The target is a chemotaxis response regulator protein-glutamate methylesterase from Flavobacterium, possibly a single domain of it.

Target sequence: MEAASQKTFYKKVLVVDDNPTDRFIAKKMIEKCSFAQETILCESAQQALEYLIALEDEPDALPDFIFLDISMPGMDGYEFLEQYATFPEVIKAKCIILMLTTSLHPDDIERAQSNPLVIRFINKPISRDKLEMISNDFPAEN

Starting antibody Fv, with heavy (HC) and light (LC) chains each numbered sequentially: VH: QVQLVQSGAEVKKPGASVKVSCKAFGYTDDNYYIHWVRQAPGQGLEWVGWIYMDDGHTNYAQKFQGRVTMTRDTSISTAYMELSRLRSDDTAVYYCARQLWETFYFDIWGQGTMVTVSS VL: DIQMTQSPSSVSASVGDRVTIACRASESVHRNLNWYQQRPGKAPQLLIYAARFRHSGVPSRFSGSGSGTDFTLTINSLQPEDFATYYCQQLTLSQVTFGGGTKLEIK

Here is the predicted structure of the unmutated complex.
């Protein structure tokens, strides 16, 4: 039973973060704010890429947002973006990529800032005010 | 609330240098870029470069490499652009514009500074 | 380097008209494409970011669309204050590129 706002702006979001605590915090905040009807969690960049490509023929099932952690073991957030860039346009046109970072300095994020797939950075942790800003800046279509 | 205010118009002779300032009001930190964009009379917008206010890192458009220097003074929230070895085709309005580090657009522009280069 | 080509370079229209302005990138910029409005004698102002999202205070008669290389700014039911020059822009920290501009004039 939810005591928070009943207004939901988005159908689905994807959280890609290898840290189980950070994934849990993100999921709970998104649910608490009623930001999305469904929150998908991926613990790795590879898992997230497999999830997305499997939905190529189901554009309505694609997430509205991908919250993508920069620092992950194996394939990191930058390598995710390199692979994602080769994906079908239907996926890239639907999903908005939001990069998650623990740093405010551009040297630590400059590589992502040179990538046109990234629309916004969010400093961790995800919070109510950050989710409200996103919904104001990227209102849902129709 | 938040605004960018630029220094006044300048008239210079060919071969001189000009230094334009851009002061930010209403900020609490230095986590933003100041871009410089110029517009020659009757022409479009031309990007000159940026400076990151926190650490002073810069990136200049290739056309201006070797002639432009961007600096900042964080104690007064002010960015500077200096253009040297001026030519008559450097006559333009020079704008500063803000990009917050999280975003990928210019959300606030200064009023512009007219720089006239004539003998 | 990425080049941004706008068309038309100018257009004459009447109040109440619908106008469409095109912007083409020489290579994909995905959705990282912004639109600015510049009224005569004024600094540019942000209109649209990420191809389709209106900046705060921008009227709903302005809409953007497109992704990849081909983008459109549409103005429905032109108002007198809309007669200005419009610029598209791609922005990365390695390179910032503006289109050549589209001047919208009253007929």
């Amino acid at each position: 039973m939810e005591a928070a706002s009943q207004k939901t702006f988005y159908k689905k979001v994807l959280v890609v973060d290898d840290n189980p605590t950070d994934r849990f915090i993100a999921k709970k905040m998104i649910e608490k704010c009623s930001f999305a009807q469904e929150t998908i969690l991926c613990e790795s960049a590879q898992q997230a890429l497999e999830y997305l490509i499997a939905l190529e023929d189901e554009p309505d099932a694609l997430p509205d947002f991908i919250f993508l952690d920069i620092s992950m073991p194996g394939m990191d957030g930058y390598e995710f973006l390199e692979q994602y860039a080769t994906f079908p346009e239907v996926i890239k046109a639907k999903c908005i990529i939001l990069m998650l970072t623990t740093s405010l300095h551009p040297d630590d994020i400059e590589r992502a800032q040179s990538n046109p797939l990234v629309i916004r950075f969010i400093n961790k942790p995800i919070s109510r005010d950050k989710l409200e800003m996103i919904s104001n800046d990227f209102p849902a279509e129709n | 609330q938040v605004q960018l205010v630029q220094s006044g118009a300048e008239v210079k002779k060919p071969g001189a240098s000009v230094k334009v300032s851009c002061k930010a009001f209403g900020y609490t930190d230095d986590n933003y870029y100041i871009h410089w964009v110029r517009q020659a009379p009757g022409q479009g917008l031309e990007w000159v470069g940026w400076i990151y206010m926190d650490d002073g890192h810069t990136n200049y458009a290739q056309k201006f490499q070797g002639r432009v220097t961007m600096t900042r003074d964080t104690s007064i929230s002010t960015a500077y652009m200096e253009l040297s070895r001026l030519r008559s085709d450097d006559t333009a309005v020079y704008y500063c514009a803000r990009q917050l580090w999280e975003t990928f657009y210019f959300d606030i522009w200064g009023q512009g500074t007219m720089v006239t280069v004539s003998s | 380097d990425i080049q941004m080509t706008q068309s038309p370079s100018s257009v004459s229209a009447s109040v109440g008209d619908r106008v469409t302005i095109a912007c083409r990138a020489s290579e994909s910029v995905h959705r990282n494409l912004n639109w600015y409005q510049q009224r005569p004698g004024k600094a540019p102002q942000l209109l649209i970011y990420a191809a389709r999202f209106r900046h705060s205070g921008v009227p709903s008669r302005f809409s953007g669309s497109g992704s990849g290389t081909d983008f459109t700014l549409t103005i429905n039911s032109l108002q007198p204050e809309d007669f200005a020059t419009y610029y598209c822009q791609q922005l990365t920290l390695s390179q910032v590129t503006f289109g050549g501009g589209t001047k919208l004039e009253i007929k």

Every structure and binding outcome here comes from computation rather than experiment.

## Step 1: LC Phe53 and Leu93

Changing LC Phe53 to Gly and LC Leu93 to Ala is predicted to be tolerated, and the starting design remains the baseline. In CDR-L2, the phenyl ring rests against target Ile96, Phe138 and Pro139, whereas glycine only grazes Asp137 and Phe138. In CDR-L3, alanine keeps leucine's contact with target Gln113 and adds a backbone hydrogen bond to it. That bond, and a new contact between LC Ala50 and target Phe138, may offset the missing ring.

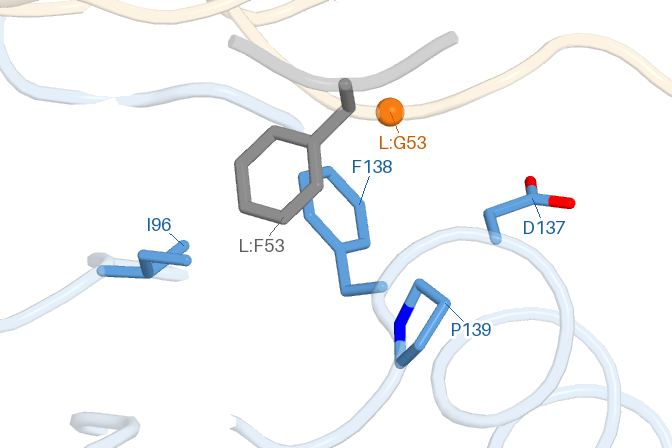
LC Phe53 to Gly, with the old side chain in gray, the new residue in orange, and target Ile96, Phe138 and Pro139 in blue. Each close-up shows one of several predicted models, with close polar atoms joined by dashes; only those that persist from model to model count as bonds in the text.

## Step 2: HC Tyr52

HC Tyr52 to Ala, in CDR-H2, is predicted to be severely damaging and is dropped. Tyrosine lies against target Pro106 and hydrogen-bonds to the backbone of Leu104, while alanine just brushes target Glu110. Aromatic rings stack well on proline, and a methyl group probably cannot replace either that surface or the hydroxyl's reach.

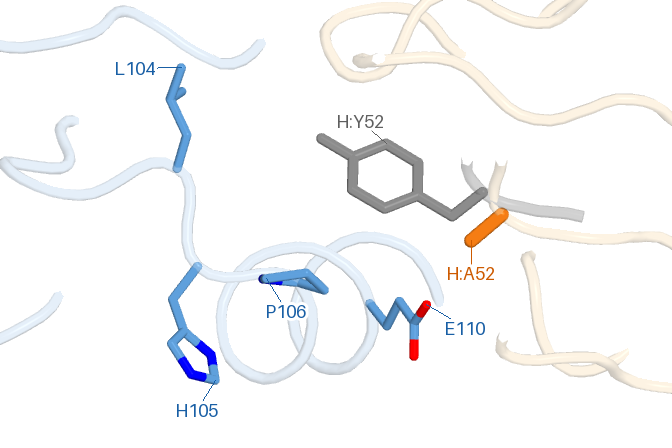
HC Tyr52 to Ala, beside target Leu104, Pro106 and Glu110.

## Step 3: LC Tyr49 and Leu93

Together, LC Tyr49 to Trp and LC Leu93 to Tyr are predicted to be highly damaging, so the baseline stands. The original framework tyrosine contacts target Asp137 and Phe138 and bonds to the Asp137 backbone, while the leucine meets target Gln113. The variant cannot be placed reliably on the target. Crowding by the larger side chains is plausible, but neither edit can be singled out.

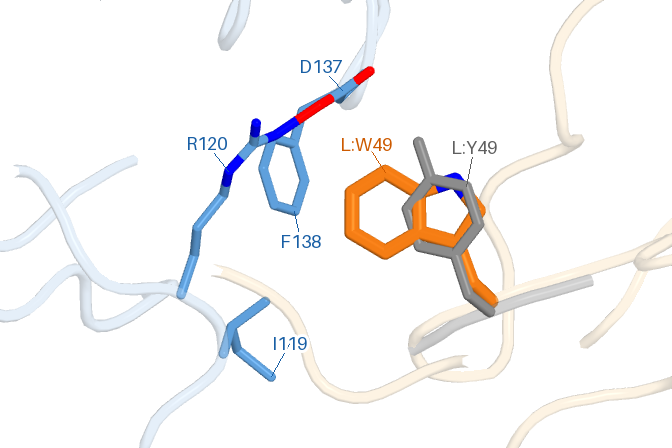
LC Tyr49 to Trp, near target Arg120, Asp137 and Phe138.

## Step 4: HC Phe104

In CDR-H3, HC Phe104 to Tyr is predicted to be strongly damaging and is discarded. Phenylalanine sits among target Gln113, Val118, Ile119 and Phe121. Tyrosine yields no dependable model of the complex, so it is only an inference that its rigidly held hydroxyl finds no room or partner there.

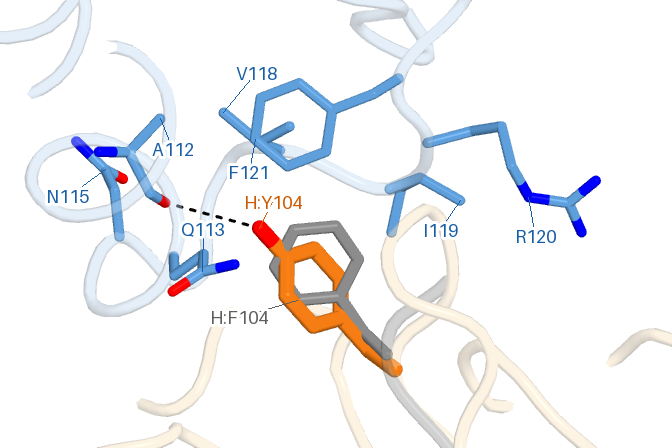
HC Phe104 to Tyr, among target Gln113, Val118, Ile119 and Phe121.

## Step 5: HC Asn31

The CDR-H1 edit HC Asn31 to Ser is predicted to be tolerated, leaving the baseline unchanged. Asparagine leans on target Leu104, which the shorter serine hardly reaches, and HC Tyr33 also loses its packing against target Gln113. Both contacts appear to contribute little.

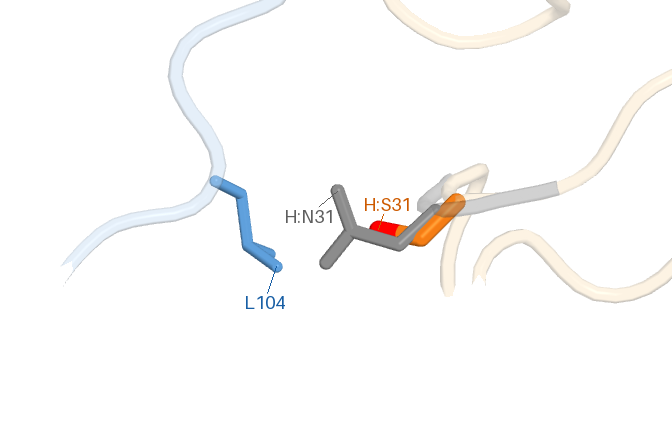
HC Asn31 to Ser, next to target Leu104.

## Step 6: HC Thr103

HC Thr103 to Asp is predicted to be very damaging and is not kept. This CDR-H3 threonine lies against target Arg120. Aspartate might seem a natural partner for arginine, yet no credible binding arrangement emerges. The cost of stripping water from a carboxylate here may exceed any attraction.

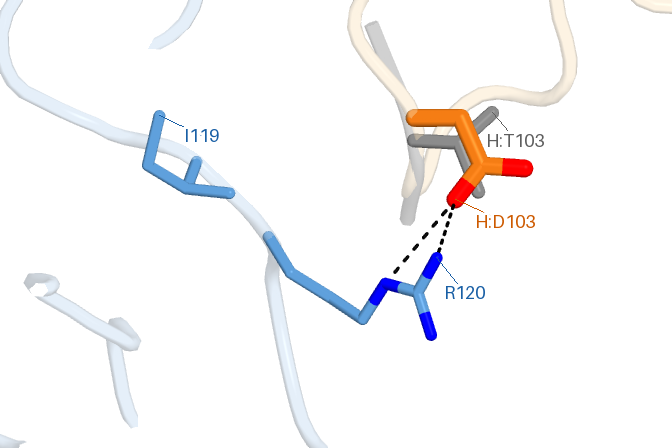
HC Thr103 to Asp, beside target Ile119 and Arg120.

## Step 7: LC Asn32

Changing LC Asn32 to Gly in CDR-L1 is predicted to be neutral, and the baseline holds. Asparagine's contact with target Pro116 nearly disappears, and HC Tyr33 stops packing against target Gln113. The amide side chain seems dispensable.

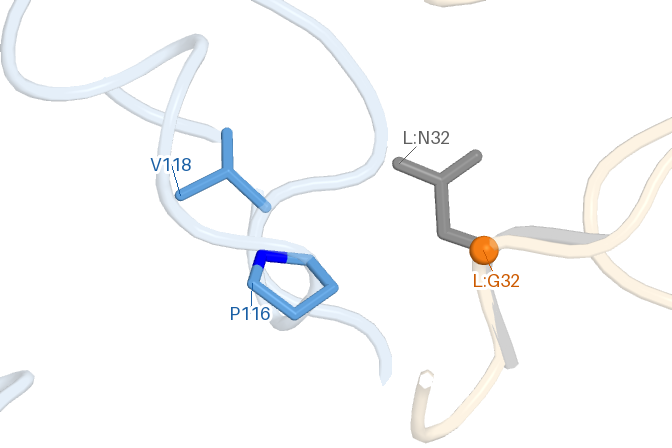
LC Asn32 to Gly, near target Pro116 and Val118.

## Step 8: LC His30

LC His30 to Tyr is predicted to be advantageous and enters the baseline. Both rings at this CDR-L1 position touch target Lys92, Pro116 and Leu117, and HC Tyr33 loses its packing with target Gln113, so the contacts alone do not explain the gain. The larger ring may cover the proline, leucine and lysine's carbon chain more fully.

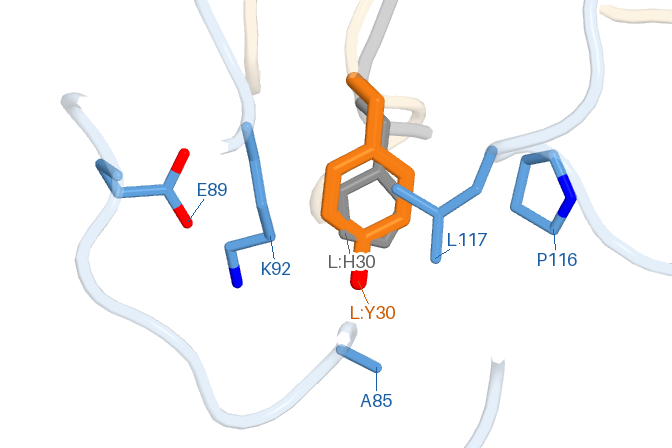
LC His30 to Tyr, with target Lys92, Pro116 and Leu117.

## Step 9: LC Arg31

At the neighboring position, LC Arg31 to Leu is predicted to be strongly advantageous and is carried forward. Arginine hydrogen-bonds to the backbones of target Lys92 and Ala93 and reaches Ile96 and Ile119. Leucine simply rests on target Ala93, now joined by framework residue LC Ser67. A compact hydrophobic group may avoid the cost of immobilizing and partly burying a flexible, charged side chain near a target lysine.

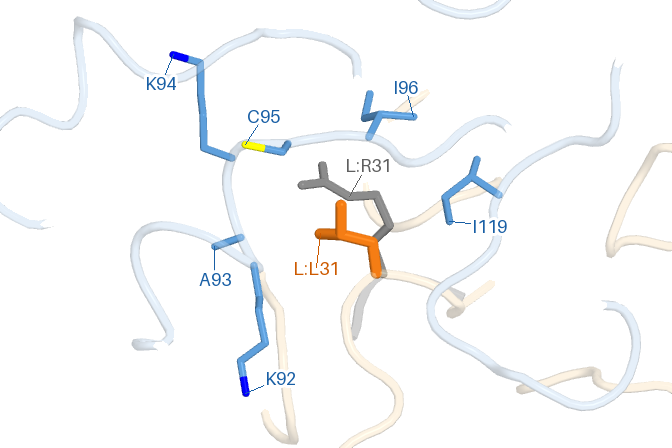
LC Arg31 to Leu, with target Lys92, Ala93, Ile96 and Ile119.

## Step 10: HC Asp55 and Phe104

The pairing of HC Asp55 to Ser with HC Phe104 to Lys is predicted to be advantageous, and both join the baseline. In CDR-H2, aspartate only skims target His105, whereas serine settles against Pro106. Lysine gives up the ring's packing with target Val118 and Phe121, keeps Gln113 and Ile119, and hydrogen-bonds to the backbones of Gln113, Asn115 and Val118. Carbonyls exposed where a helix ends can suit an ammonium group well.

Elsewhere, HC Trp50 and HC His57 engage target Glu110, and HC Gln99 replaces HC Tyr33 as a hydrogen-bond partner of target Gln113. The gain cannot be assigned to either edit alone.

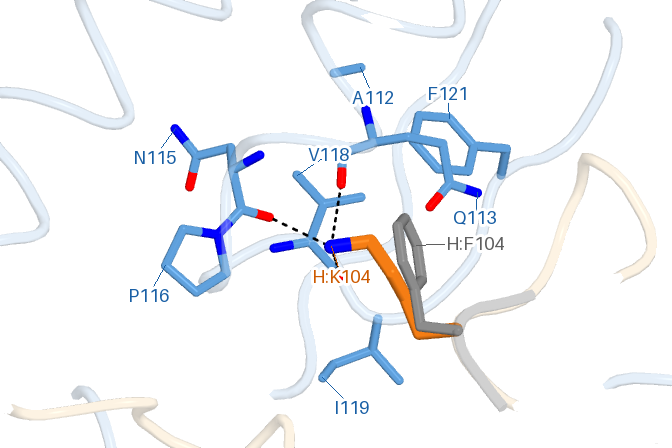
HC Phe104 to Lys, among target Gln113, Asn115, Val118 and Ile119.

## Step 11: HC Ser55 and Lys104

HC Ser55 to Val with HC Lys104 to Trp is predicted to be damaging, and neither is retained. Valine still touches target Pro106. Tryptophan spreads across target Gln113 and Val118 through Phe121, but of lysine's backbone bonds it keeps only that to Val118. Extra packing may be a poor exchange for those bonds, although valine could share the blame.

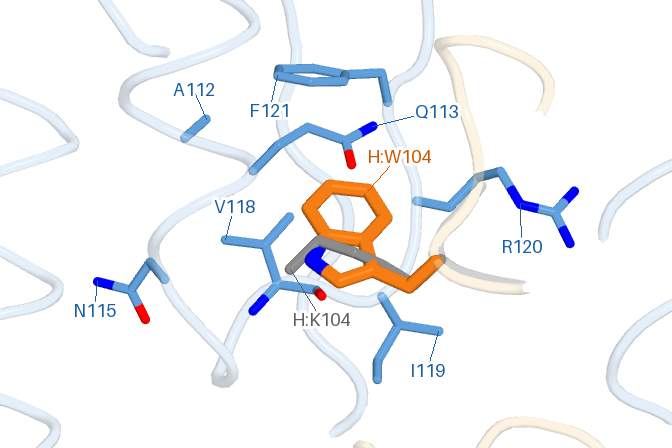
HC Lys104 to Trp, among target Gln113, Asn115, Val118 and Phe121.

## Step 12: HC Gln99

Shortening HC Gln99 to Asn in CDR-H3 is predicted to be tolerated, though the baseline keeps glutamine. The hydrogen bond to target Gln113 disappears with no lasting contact in its place, and HC Lys104 loses its packing with target Ile119. The bond may be redundant because Gln113 has other partners.

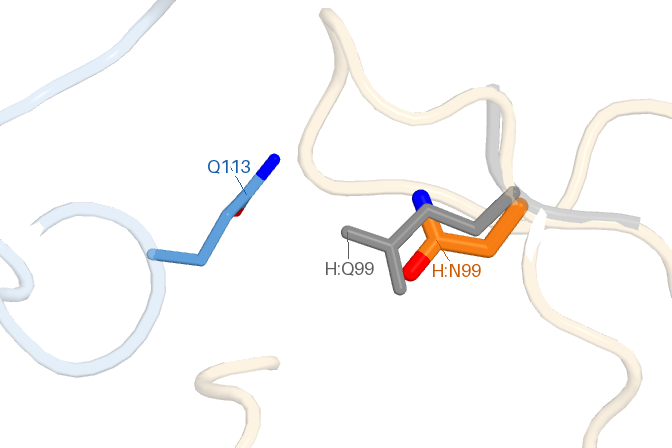
HC Gln99 to Asn, next to target Gln113.

## Step 13: LC Leu31 and Phe53

Combining LC Leu31 to Gly and LC Phe53 to Leu is predicted to be severely damaging, and both are dropped. Glycine loses target Ala93 and scarcely reaches Ile119. The new leucine keeps target Ile96 but trades Phe138 and Pro139 for Phe65. The antibody shifts, and HC Tyr52 and HC Ser55 come away from target Pro106, as does HC Trp50 from target Glu110. Since removing the LC Phe53 ring is tolerated in step 1, LC Gly31 is the likelier cause, but the backgrounds differ and neither edit is isolated.

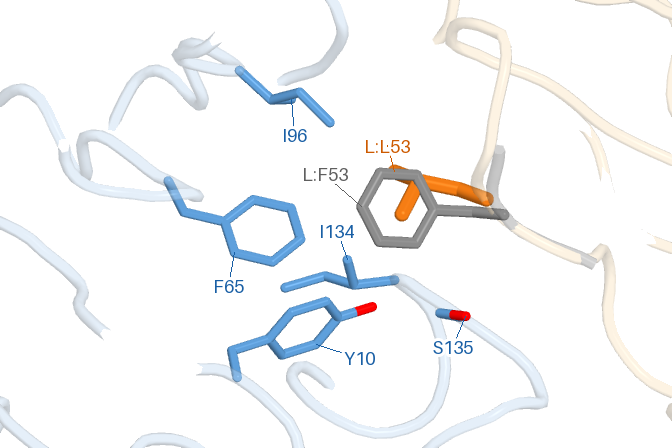
LC Phe53 to Leu, with the old binder laid onto the new pose, near target Tyr10, Phe65 and Ile96.

## Step 14: LC Asn32

LC Asn32 to Ser is predicted to be neutral and is not adopted. Serine keeps the contact with target Pro116 and adds a hydrogen bond to its backbone. Meanwhile, LC Thr92 loses that proline and LC Leu93 loses its backbone bond to target Gln113. These changes may cancel, or, as glycine also suggests, the position may matter little.

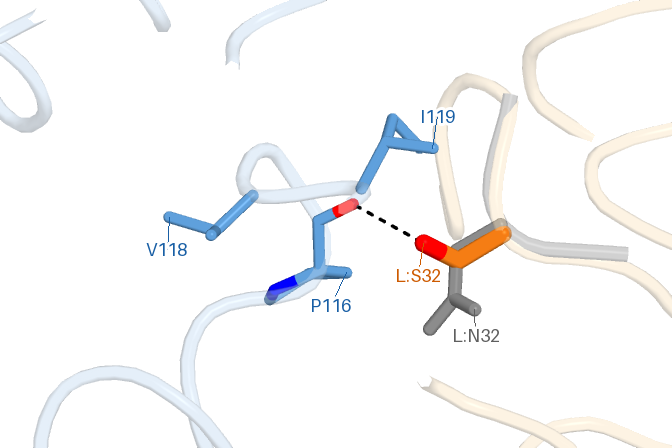
LC Asn32 to Ser, near target Pro116, Val118 and Ile119.

## Step 15: LC Leu93

The edit LC Leu93 to Val is predicted to be tolerated, without displacing the baseline. Valine preserves the packing with target Glu110 and Gln113 and the main-chain bond to Gln113, so leucine's length seems unnecessary. HC Lys104 loses its bond to target Gln113 and its contact with Ile119 at no evident cost.

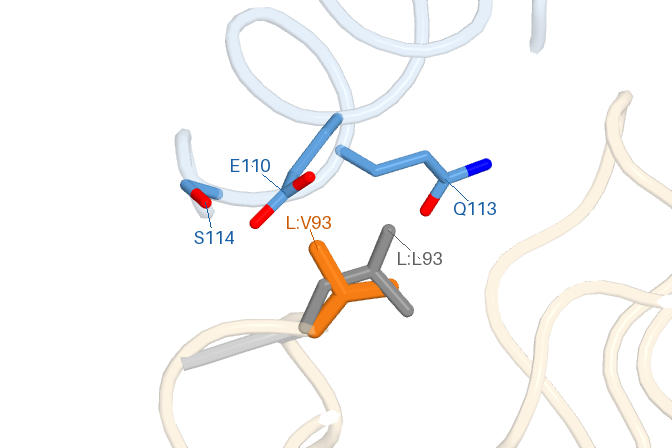
LC Leu93 to Val, beside target Glu110, Gln113 and Ser114.

## Step 16: LC Phe53

LC Phe53 to Tyr is predicted to make little difference, so phenylalanine stays. Either ring covers target Ile96, Phe138 and Pro139, and the added hydroxyl gains no hydrogen bond to the target.

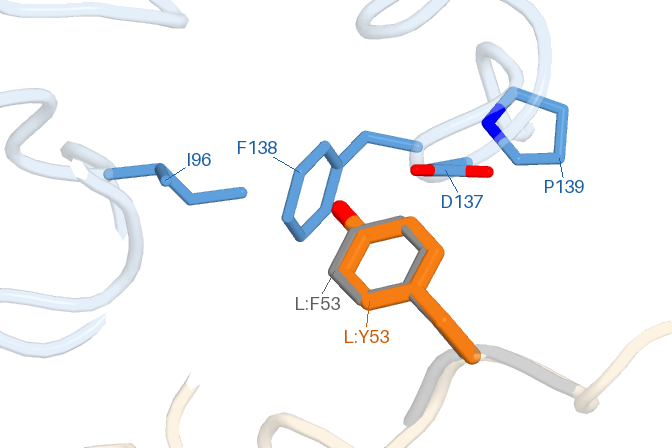
LC Phe53 to Tyr, with target Ile96, Phe138 and Pro139.

## Step 17: HC Tyr105

In CDR-H3, HC Tyr105 to Asn is predicted to be tolerated but is not carried forward. Tyrosine hydrogen-bonds to target Arg120, while asparagine finds no stable partner. HC Gln99 and HC Lys104 also lose bonds to target Gln113. New contacts may compensate, as HC Tyr33 meets target Ile109 and LC Ser94 bonds to target Ser114.

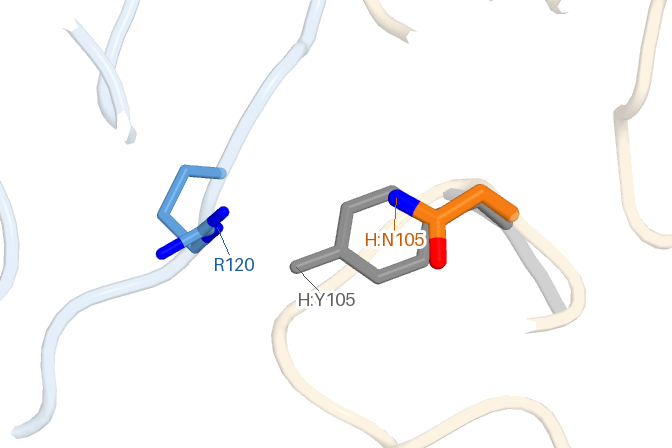
HC Tyr105 to Asn, next to target Arg120.

## The resulting design

The best design overall is the baseline from step 10, which is predicted to bind far better than the start. It carries LC His30 to Tyr, LC Arg31 to Leu, HC Asp55 to Ser and HC Phe104 to Lys, and its interface is modelled with confidence.

Final sequence: VH: QVQLVQSGAEVKKPGASVKVSCKAFGYTDDNYYIHWVRQAPGQGLEWVGWIYMDSGHTNYAQKFQGRVTMTRDTSISTAYMELSRLRSDDTAVYYCARQLWETKYFDIWGQGTMVTVSS VL: DIQMTQSPSSVSASVGDRVTIACRASESVYLNLNWYQQRPGKAPQLLIYAARFRHSGVPSRFSGSGSGTDFTLTINSLQPEDFATYYCQQLTLSQVTFGGGTKLEIK

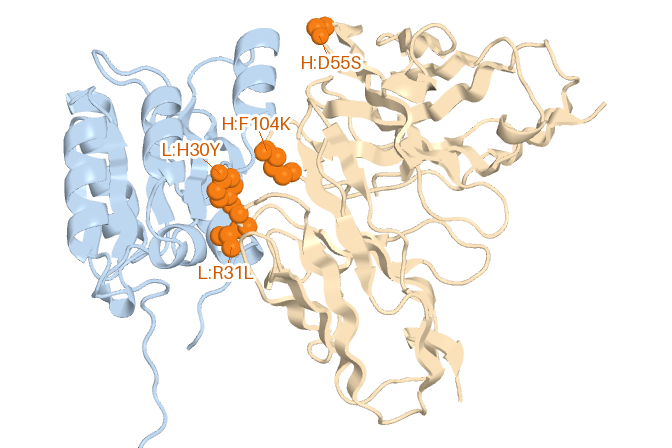
The whole final complex, with the target in pale blue, the binder in pale orange, and side chains that differ from the start as orange spheres.

## What the predictions favor

In CDR-L1, the predictions favor tyrosine at LC 30, over target Pro116 and Leu117, and leucine at LC 31, against target Ala93. In CDR-H2, they favor keeping the aromatic HC Tyr52 on target Pro106. A small serine at HC 55 is favored jointly with lysine at HC 104, which bonds to the backbones of target Gln113, Asn115 and Val118. HC Trp101 and HC Glu102 engage the target strand around Phe121, though neither is tested by an edit.

There is more freedom at HC 31, 99 and 105 and LC 32 and 93, where smaller residues are tolerated without predicted gain. LC 53 accepts phenylalanine or tyrosine, and even glycine in one pairing.

The predictions argue against alanine at HC 52, aspartate at HC 103 and tyrosine at HC 104. They also disfavor, as pairs, LC Trp49 with LC Tyr93, HC Val55 with HC Trp104, and LC Gly31 with LC Leu53. Overall, they favor well-fitted hydrophobic groups on the target's small nonpolar patches and a flexible hydrogen-bond donor at its exposed backbone carbonyls.